Designing a minibinder against a CesD/SycD/LcrH family chaperone

The chemical problem at this site is to cover a mixed, mostly helical surface, where methionines, aromatic rings and aliphatic side chains lie beside charged and hydroxyl-bearing ones. A binder has to shield the nonpolar parts from water without leaving the polar groups buried and unpaired. The target is a type III secretion system chaperone of the CesD/SycD/LcrH family from Enterobacterales, and the binder is 63 residues long. All structures and outcomes here are computed, and no affinity has been measured.

Target sequence: MLENSFDYQNASDSELFEYFLARGGSLRMMSNVDDKDLQSIESYASQLFASGDFSAARNLYLMLCTLDHWNIEYLLAQGLCHQRLKDHGQAIGCFTRAASLKIDDPRSAFFTAISLRYMGCEEQAVKALNAVTMWCGAQPQYQEIKGSAQRMLASYKEEIS

Starting binder sequence: MRLIELVLLVKPFFDDPEQQIEFAEFLPENRPDEDDDEIEEFREFIKERREALEDGEDFDDLF

Co-folded model of the target and the binder:
Amino acid sequence: MLENSFDYQNASDSELFEYFLARGGSLRMMSNVDDKDLQSIESYASQLFASGDFSAARNLYLMLCTLDHWNIEYLLAQGLCHQRLKDHGQAIGCFTRAASLKIDDPRSAFFTAISLRYMGCEEQAVKALNAVTMWCGAQPQYQEIKGSAQRMLASYKEEIS
Amino acid sequence: MRLIELVLLVKPFFDDPEQQIEFAEFLPENRPDEDDDEIEEFREFIKERREALEDGEDFDDLF
Repeated sequence: MLENSFDYQNASDSELFEYFLARGGSLRMMSNVDDKDLQSIESYASQLFASGDFSAARNLYLMLCTLDHWNIEYLLAQGLCHQRLKDHGQAIGCFTRAASLKIDDPRSAFFTAISLRYMGCEEQAVKALNAVTMWCGAQPQYQEIKGSAQRMLASYKEEIS
Repeated sequence: MRLIELVLLVKPFFDDPEQQIEFAEFLPENRPDEDDDEIEEFREFIKERREALEDGEDFDDLF
């Protein structure tokens, strides 16, 4: 199995562990990680992302997802790293998993729509953007993301001229 | 866990030793509430490794 072709979004927990061990990770140290350690790793991963080092950020968010499978924020961040690396298939895989963790969170569908737009998949992107609008509804916390989705939908309509 | 243990945990996920040492240098700023003596010991240890890296040594070869 070629390690440079590792399928992050379809890997079992065992496959993810084997991948980390192959890169020199320590199982004993991983079992001693606490929330403060996770926060430190995530803070640095966020800094790498902001500076444009999406490959290193992606590796750290993959480690974070392995250490805390229930954290939707790590999974969304991993997907965003893949998206910036132009690995849109892998990005959508991450966003699909994130949707299964929190079905009514519009971010998964919104980020999916962005990758679909980059891939030129207009019909699917429009479908995802409509879903974002529906899930956001009138909820105050989602009005910014809803506005972004509506602007993207409008841009598709203007393209016909 | 101890800061040095955290550095060792994360280092395999960096391809560049410079990033490994940069992560280690980041940690004291991220954890201001750690014991002052432990933080100072950690800073001295990382300073020695920064100097060794600039002299061409591998981060792993400093143990």

In the starting model, the binder's first helix lies against target residues that include Phe20, Met29, Ile41 and Met63. Its second helix runs past target Ser40, Ser43 and Tyr44, and its loops form salt bridges with target Arg23, Lys36 and Asp37. Every substitution is in the binder, and each trial is built on and compared with the best design so far.

Trial 1. F13L+F14H changes adjacent aromatic residues. Binder Phe13, in the first helix, rests on target Phe20 and Met63 and hydrogen-bonds through its backbone to Asn59, while Phe14, in the following loop, lies against target Tyr44 and Leu60. The variant underperforms in silico and is dropped. Leu13 touches target Asn59, Leu60 and Met63 but loses Phe20 and the hydrogen bond, and His14 keeps only Tyr44. Smaller or more polar side chains probably cover this nonpolar patch less well, though either substitution could be responsible.

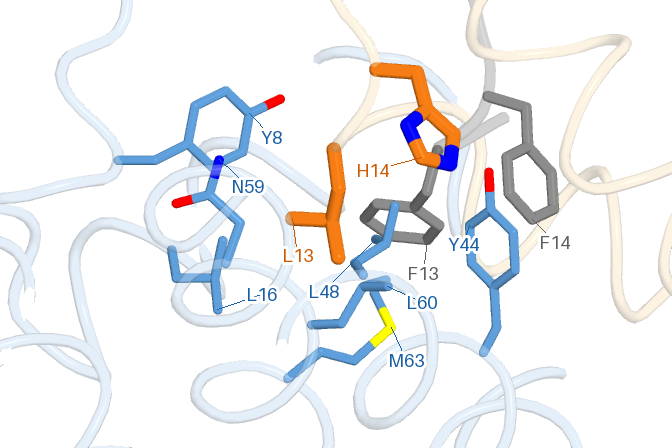
F13L+F14H near target Tyr44, Asn59, Leu60 and Met63, with old side chains in gray, new ones in orange and target residues in blue. The close-ups each come from a single predicted structure, whose polar contacts are dashed; only those that persist from model to model count as bonds in the text.

Trial 2. L9F+F42L exchanges leucine and phenylalanine at two positions. Binder Leu9, in the first helix, touches only target Met29, and Phe42, in the third, has no lasting contact with the target. The pair is superior by the score, and both substitutions are carried forward. Phe9 reaches target Phe20, Met29, Met30, Val33, Ile41, Met63 and Leu67, and binder Pro12 gains a contact with Gly25. Leu42 stays out of the interface. The ring likely fills a hydrophobic pocket that leucine leaves partly empty, although L9F is not tested alone.

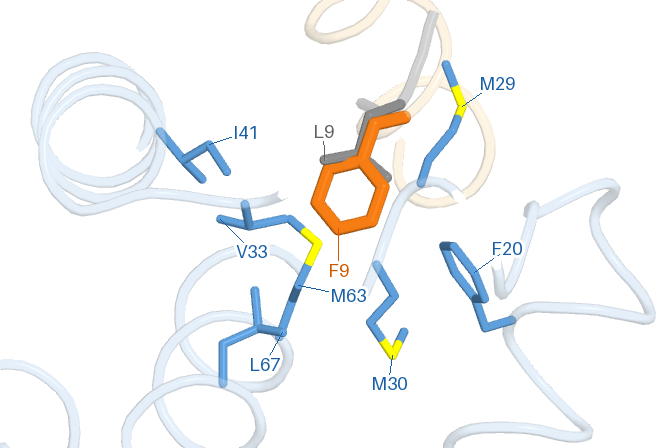
L9F among target Phe20, Met29, Met30, Val33, Ile41, Met63 and Leu67.

Trial 3. F9S+F23M alters binder Phe9, which occupies that pocket, and binder Phe23, which sits in the second helix and now lies against target Ile41 and Tyr44. The result is far inferior by the score. No reliable binding arrangement emerges, so there are no new contacts to read. Serine would leave the pocket largely vacant and methionine lacks a flat ring to lay against Tyr44, but the two effects cannot be separated.

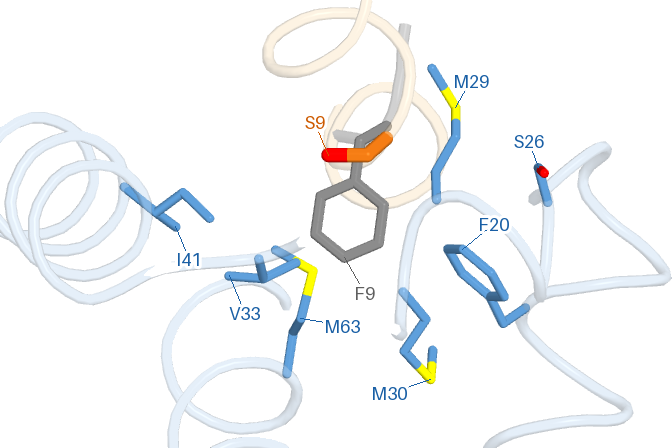
F9S, overlaid on the earlier design's pose, near target Phe20, Met29, Met30, Val33, Ile41 and Met63.

Trial 4. L6R replaces a first-helix leucine that lies against target Asp37 and Ile41. On its own, this substitution is predicted to be very harmful, and the binder can no longer be placed with confidence. Arginine might seem a natural partner for Asp37, but the position apparently needs a nonpolar side chain that fits closely over Ile41.

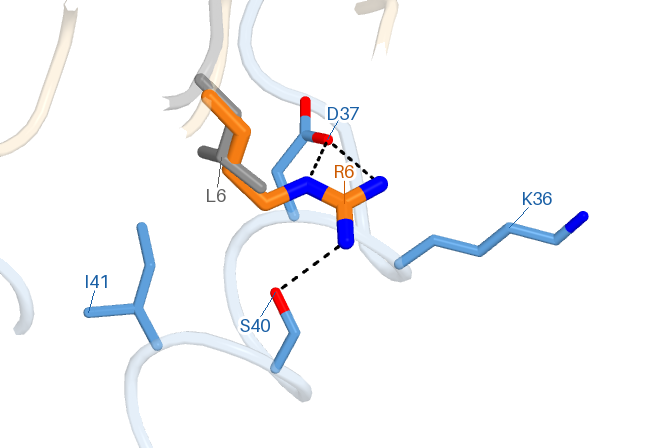
L6R beside target Lys36, Asp37, Ser40 and Ile41.

Trial 5. F13M+L27A changes binder Phe13, now in contact with target Phe20, Asn59 and Met63, and Leu27, which only grazes target Ser40 from the second helix. This design underperforms in silico. Met13 keeps the old partners and adds target Tyr19 and a backbone hydrogen bond to Asn59, while Ala27 has no stable contact. Binder Glu22 and Asn30 gain hydrogen bonds to target Tyr44 and Ser43, respectively, and binder Phe9 loses Ile41. These contacts do not clearly explain the decline. A rigid ring may suit position 13 better than either methionine or leucine, or the loss of Leu27 may matter.

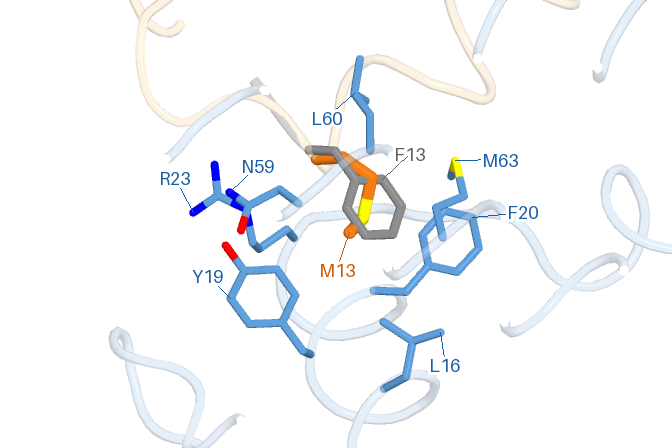
F13M near target Tyr19, Phe20, Asn59 and Met63.

Trial 6. L6I+V10Y alters neighbours on one face of the first helix, where binder Leu6 touches target Asp37 and Ile41 and Val10 touches Ile41 and Met63. The variant underperforms by a wide margin in silico, with no dependable model of the complex. Tyrosine may be too large for the space valine occupies. Isoleucine keeps leucine's nonpolar character, but it branches closer to the backbone and could also fit poorly.

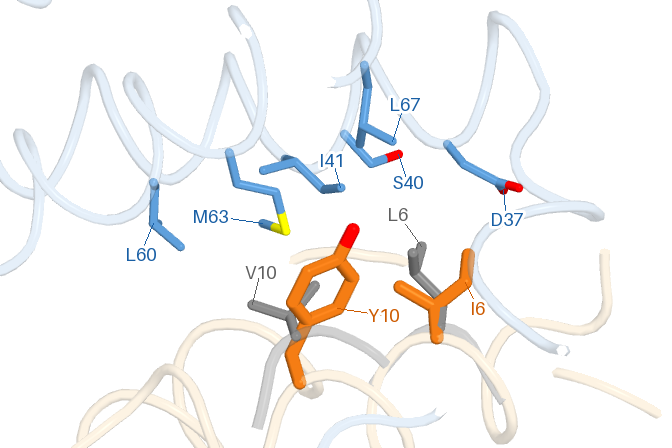
L6I+V10Y, overlaid on the earlier design's pose, near target Asp37, Ile41, Leu60 and Met63.

Trial 7. D36E lengthens an acidic side chain in the binder's third helix that has no steady partner on the target. The substitution is predicted to be harmless, with no real gain, and is not kept. Glu36 also stays clear of the target, as might be expected when the charge is preserved at a position outside the interface.

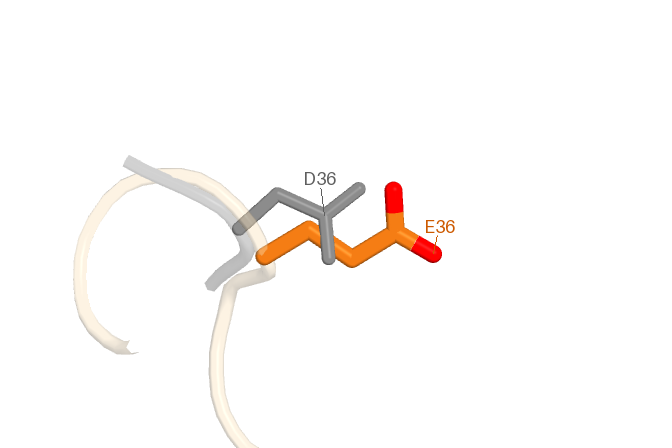
D36E, with no target residue close enough to be drawn.

Trial 8. L6Q+F14L+F23L changes binder Leu6, over target Asp37 and Ile41; Phe14, against Tyr44 and Leu60; and Phe23, against Ile41 and Tyr44. Together they are predicted to be very harmful, and the binder's placement becomes uncertain. Glutamine brings a polar amide next to Ile41, while the leucines remove the rings flanking Tyr44. Any of these could account for the loss.

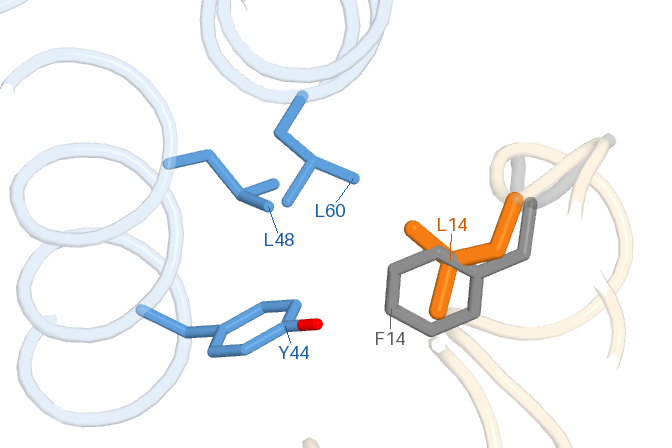
F14L near target Tyr44, Leu48 and Leu60.

Trial 9. E5D+F23G shortens binder Glu5, which touches target Met29 from the first helix, and removes the side chain of binder Phe23 from target Ile41 and Tyr44. By the score, the design is greatly inferior. The prediction settles on no trustworthy complex. Glycine would uncover nonpolar surface and tends to destabilize helices, making it the likelier cause, though aspartate may contribute.

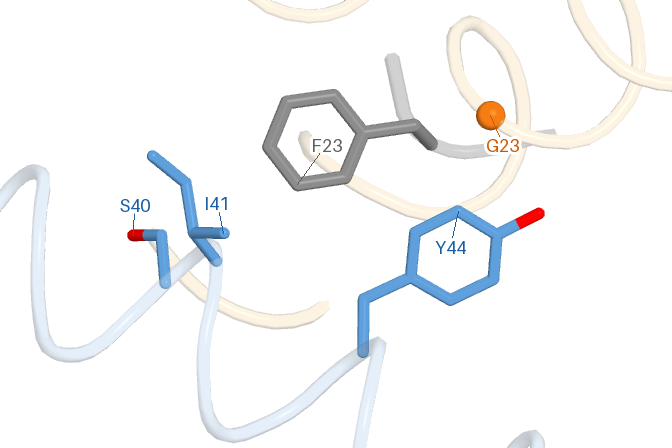
F23G near target Ser40, Ile41 and Tyr44.

Trial 10. M1E+P12H changes both ends of the binder's first helical segment. Binder Met1 touches target Met29, Asn32 and Val33 and makes a backbone hydrogen bond to Asp37. Pro12 lies against target Arg23, Gly24 and Gly25, with a backbone hydrogen bond to Arg23. The combination is inferior by the score. The binder shifts, Glu1 has no lasting contact, and His12 touches only Arg23, without the hydrogen bond. Binder Phe9 loses target Ile41 and Phe13 loses Asn59, while Asn30 gains a hydrogen bond to Gln39. Histidine may fit the target's glycine loop less well than proline, but Glu1 could share the blame.

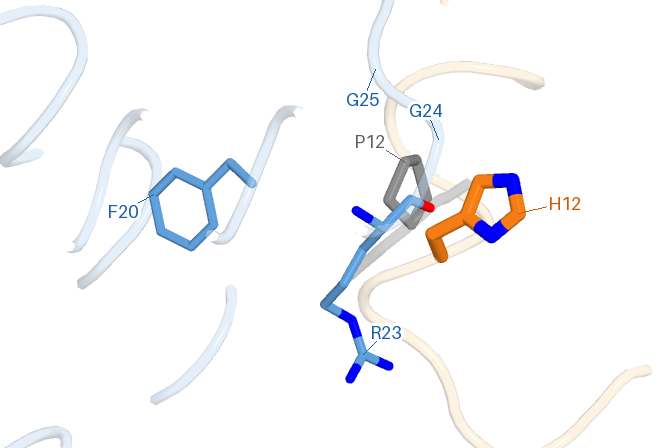
P12H beside target Phe20, Arg23, Gly24 and Gly25.

Trial 11. L6N+F14W+D15Y replaces binder Leu6, next to target Asp37 and Ile41; Phe14, next to Tyr44 and Leu60; and the loop residue Asp15, which forms a salt bridge with target Arg23. The variant underperforms severely in silico, and no credible docked structure results. Asparagine makes position 6 polar, tryptophan may crowd position 14, and tyrosine cannot supply the charge for the salt bridge. Their individual costs are unknown.

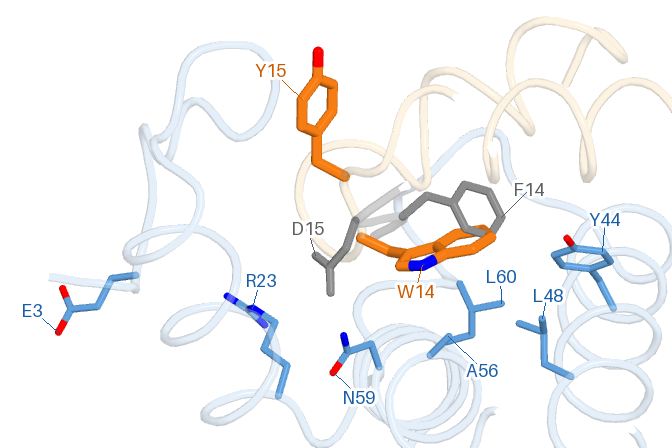
F14W+D15Y near target Arg23, Tyr44, Asn59 and Leu60.

Trial 12. P12W puts a large aromatic side chain in place of the binder proline that meets target Arg23, Gly24 and Gly25. It is predicted to be harmful. Trp12 touches target Phe20, Arg23 and Gly24, but the Gly25 contact and the backbone hydrogen bond to Arg23 are gone. Histidine here also lacks that bond, which suggests that compact proline lets the backbone approach this part of the target more favorably.

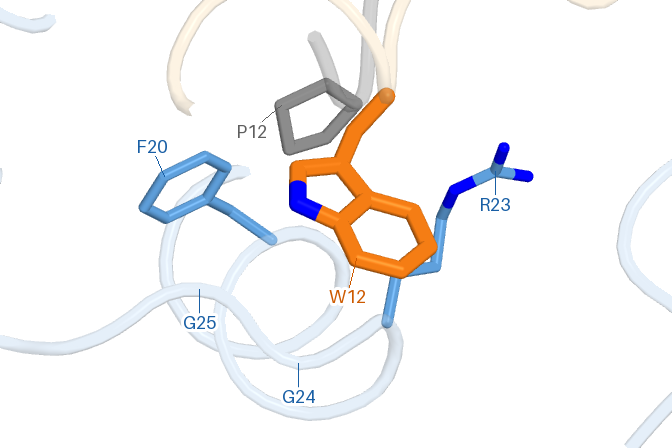
P12W beside target Phe20, Arg23, Gly24 and Gly25.

Trial 13. L27W enlarges the second-helix leucine that brushes target Ser40. The design is far inferior by the score. Trp27 does press against Ser40, but binder Leu6 loses target Asp37, Pro12 loses Gly25 and Phe26 loses Ser43. The bulky indole may prop the helices away from their preferred positions, so that a closer local contact costs packing elsewhere.

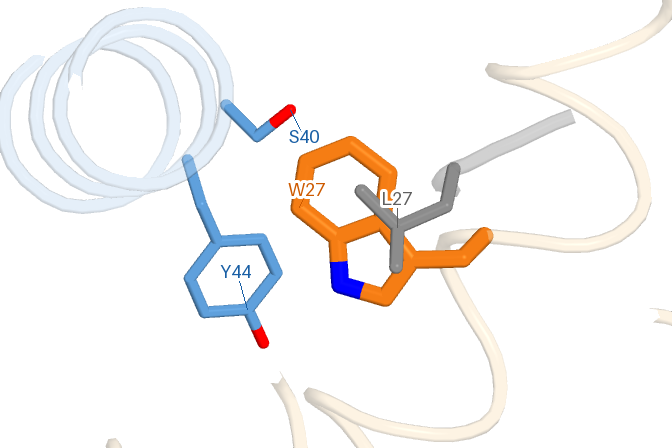
L27W near target Ser40 and Tyr44.

Trial 14. Q19K+E22M+F23K reworks the second helix. Binder Gln19 hydrogen-bonds to target Asp53, Glu22 only skims Tyr44, and Phe23 rests on Ile41 and Tyr44. The prediction rates the set as very harmful and gives no convincing arrangement of the two chains. Lys19 could in principle pair with Asp53, but Lys23 puts a flexible, charged side chain where a ring covered nonpolar surface. That is a plausible cause, though it is not isolated.

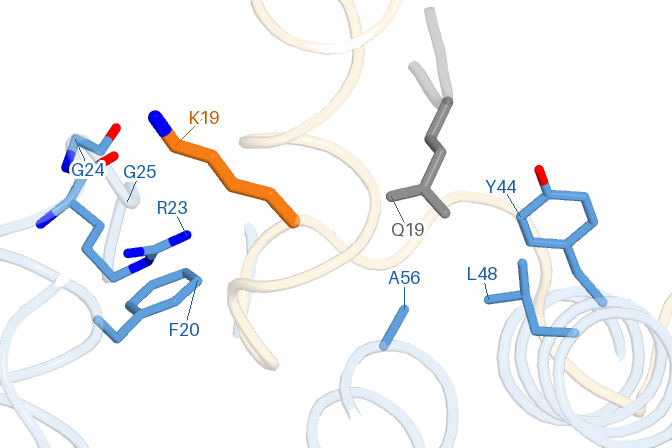
Q19K, overlaid on the earlier design's pose, near target Tyr44, Leu48 and Ala56.

Trial 15. E22K+F23R introduces positive charges at binder Glu22, at the edge of target Tyr44, and Phe23, against target Ile41 and Tyr44. This variant underperforms heavily in silico. The binder moves to a different position, in which Lys22 has no stable contact. The new arginine forms a salt bridge with target Asp53, touches Leu48 and Ala56, and makes a backbone hydrogen bond to Tyr44. Binder Leu6 and Val10 move onto target Tyr44, Val10 also reaches Leu60, Leu6 leaves Asp37, and Met1 leaves Asn32 and Val33. The salt bridge apparently cannot compensate for the original packing.

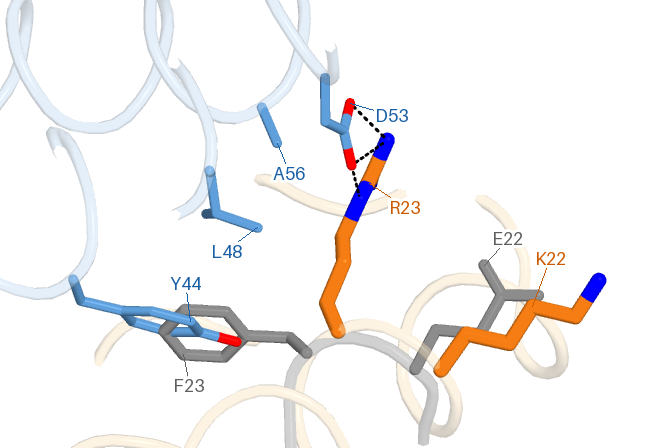
E22K+F23R near target Tyr44, Leu48, Asp53 and Ala56, with the old binder overlaid on the new pose.

Trial 16. M1P replaces the binder's first residue, which touches target Met29, Asn32 and Val33 and hydrogen-bonds through its backbone to Asp37. The variant is about level by the score and is not adopted. Pro1 makes no steady contact, and binder Phe9 loses target Ile41. However, binder Arg2 now touches target Met29, hydrogen-bonds to the backbone of Asn32 and forms a salt bridge with Asp34. The terminus seems adaptable enough for a neighbour to make up the loss.

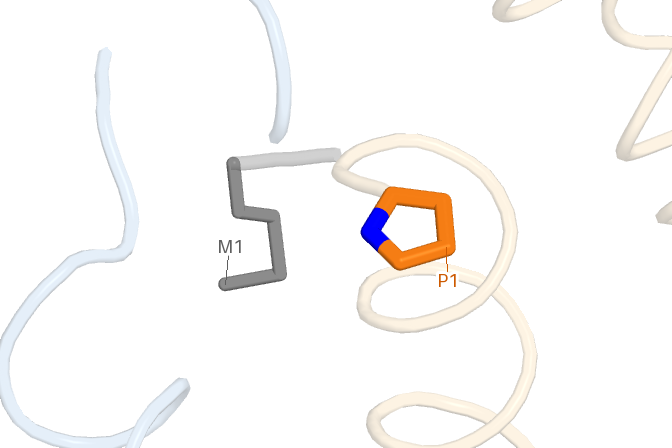
M1P, with the old binder overlaid on the new pose and no target residue close enough to be drawn.

Trial 17. Q20A trims a second-helix glutamine that has no lasting contact with the target. It outperforms the best design so far in silico and is carried forward. Ala20 makes no steady contact either, while binder Pro12 loses target Gly25 and Phe13 loses its packing on Asn59, so the contacts do not explain the gain. Alanine favors helix formation and may help the binder hold its shape.

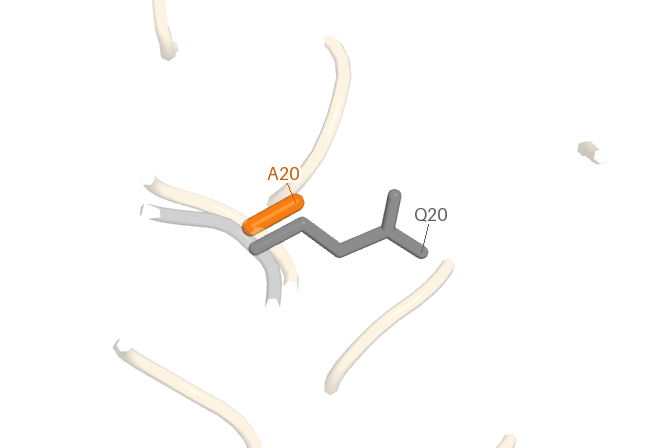
Q20A, with no target residue close enough to be drawn.

Trial 18. F26Y+L53F+F59A changes binder Phe26, which lies against target Ser43, Tyr44 and Gln47 from the second helix, along with Leu53 in the third helix and Phe59 in a loop, neither of which steadily touches the target. The set is predicted to be helpful, and all three substitutions are kept. Tyr26 retains the ring's contacts and adds a hydrogen bond to target Ser43, while Phe53 and Ala59 remain outside the interface. A hydroxyl plausibly suits this polar edge, but the distant substitutions could also act through the binder's fold.

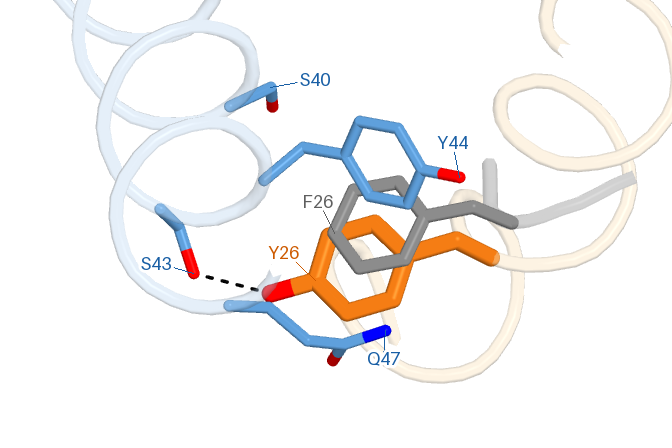
F26Y beside target Ser40, Ser43, Tyr44 and Gln47.

The best design overall comes from trial 18 and carries L9F+Q20A+F26Y+F42L+L53F+F59A. It is far superior to the starting design by the score, and its interface is predicted with confidence.

Final binder sequence: MRLIELVLFVKPFFDDPEQAIEFAEYLPENRPDEDDDEIEELREFIKERREAFEDGEDADDLF

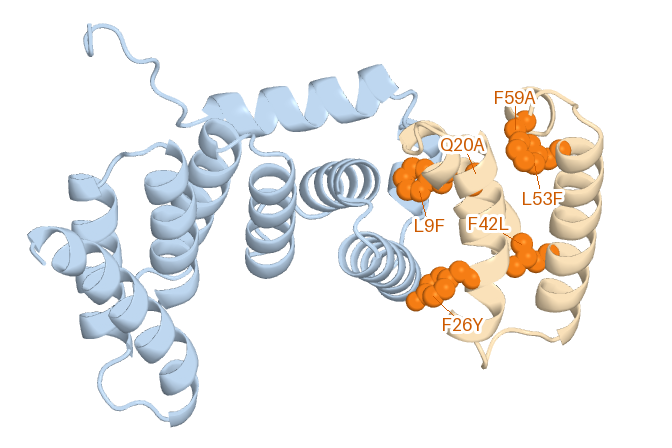
The final complex, with the target in pale blue, the binder in pale orange and the side chains that differ from the start as orange spheres.

The predictions favor a closely fitted hydrophobic core on this target. At binder position 9, phenylalanine fills the pocket lined by target Phe20, Met29, Met30, Val33, Met63 and Leu67. Binder Leu6 and Val10 cover target Ile41, and compact Pro12 sits against Arg23 and Gly24. Phenylalanine is also favored at binder position 13, against target Phe20 and Met63, and at positions 14 and 23, around Tyr44, although the evidence for these and for Val10 comes only from combined substitutions.

At the rim, the favored design matches polar groups. Binder Asp15 pairs with target Arg23, Gln19 with Asp53, Tyr26 with Ser43, Asn30 with Ser40, Arg31 with Asp37, and Glu34 with Lys36, though none of these pairings is tested alone. Position 1 tolerates proline, and positions away from the target, such as 20, are worth varying. The predictions argue against arginine at position 6 and tryptophan at 12 or 27. With less certainty, they also argue against other replacements for Leu6, a small polar residue at 9, a large ring at 10, and giving up the ring at 23, even for a new salt bridge.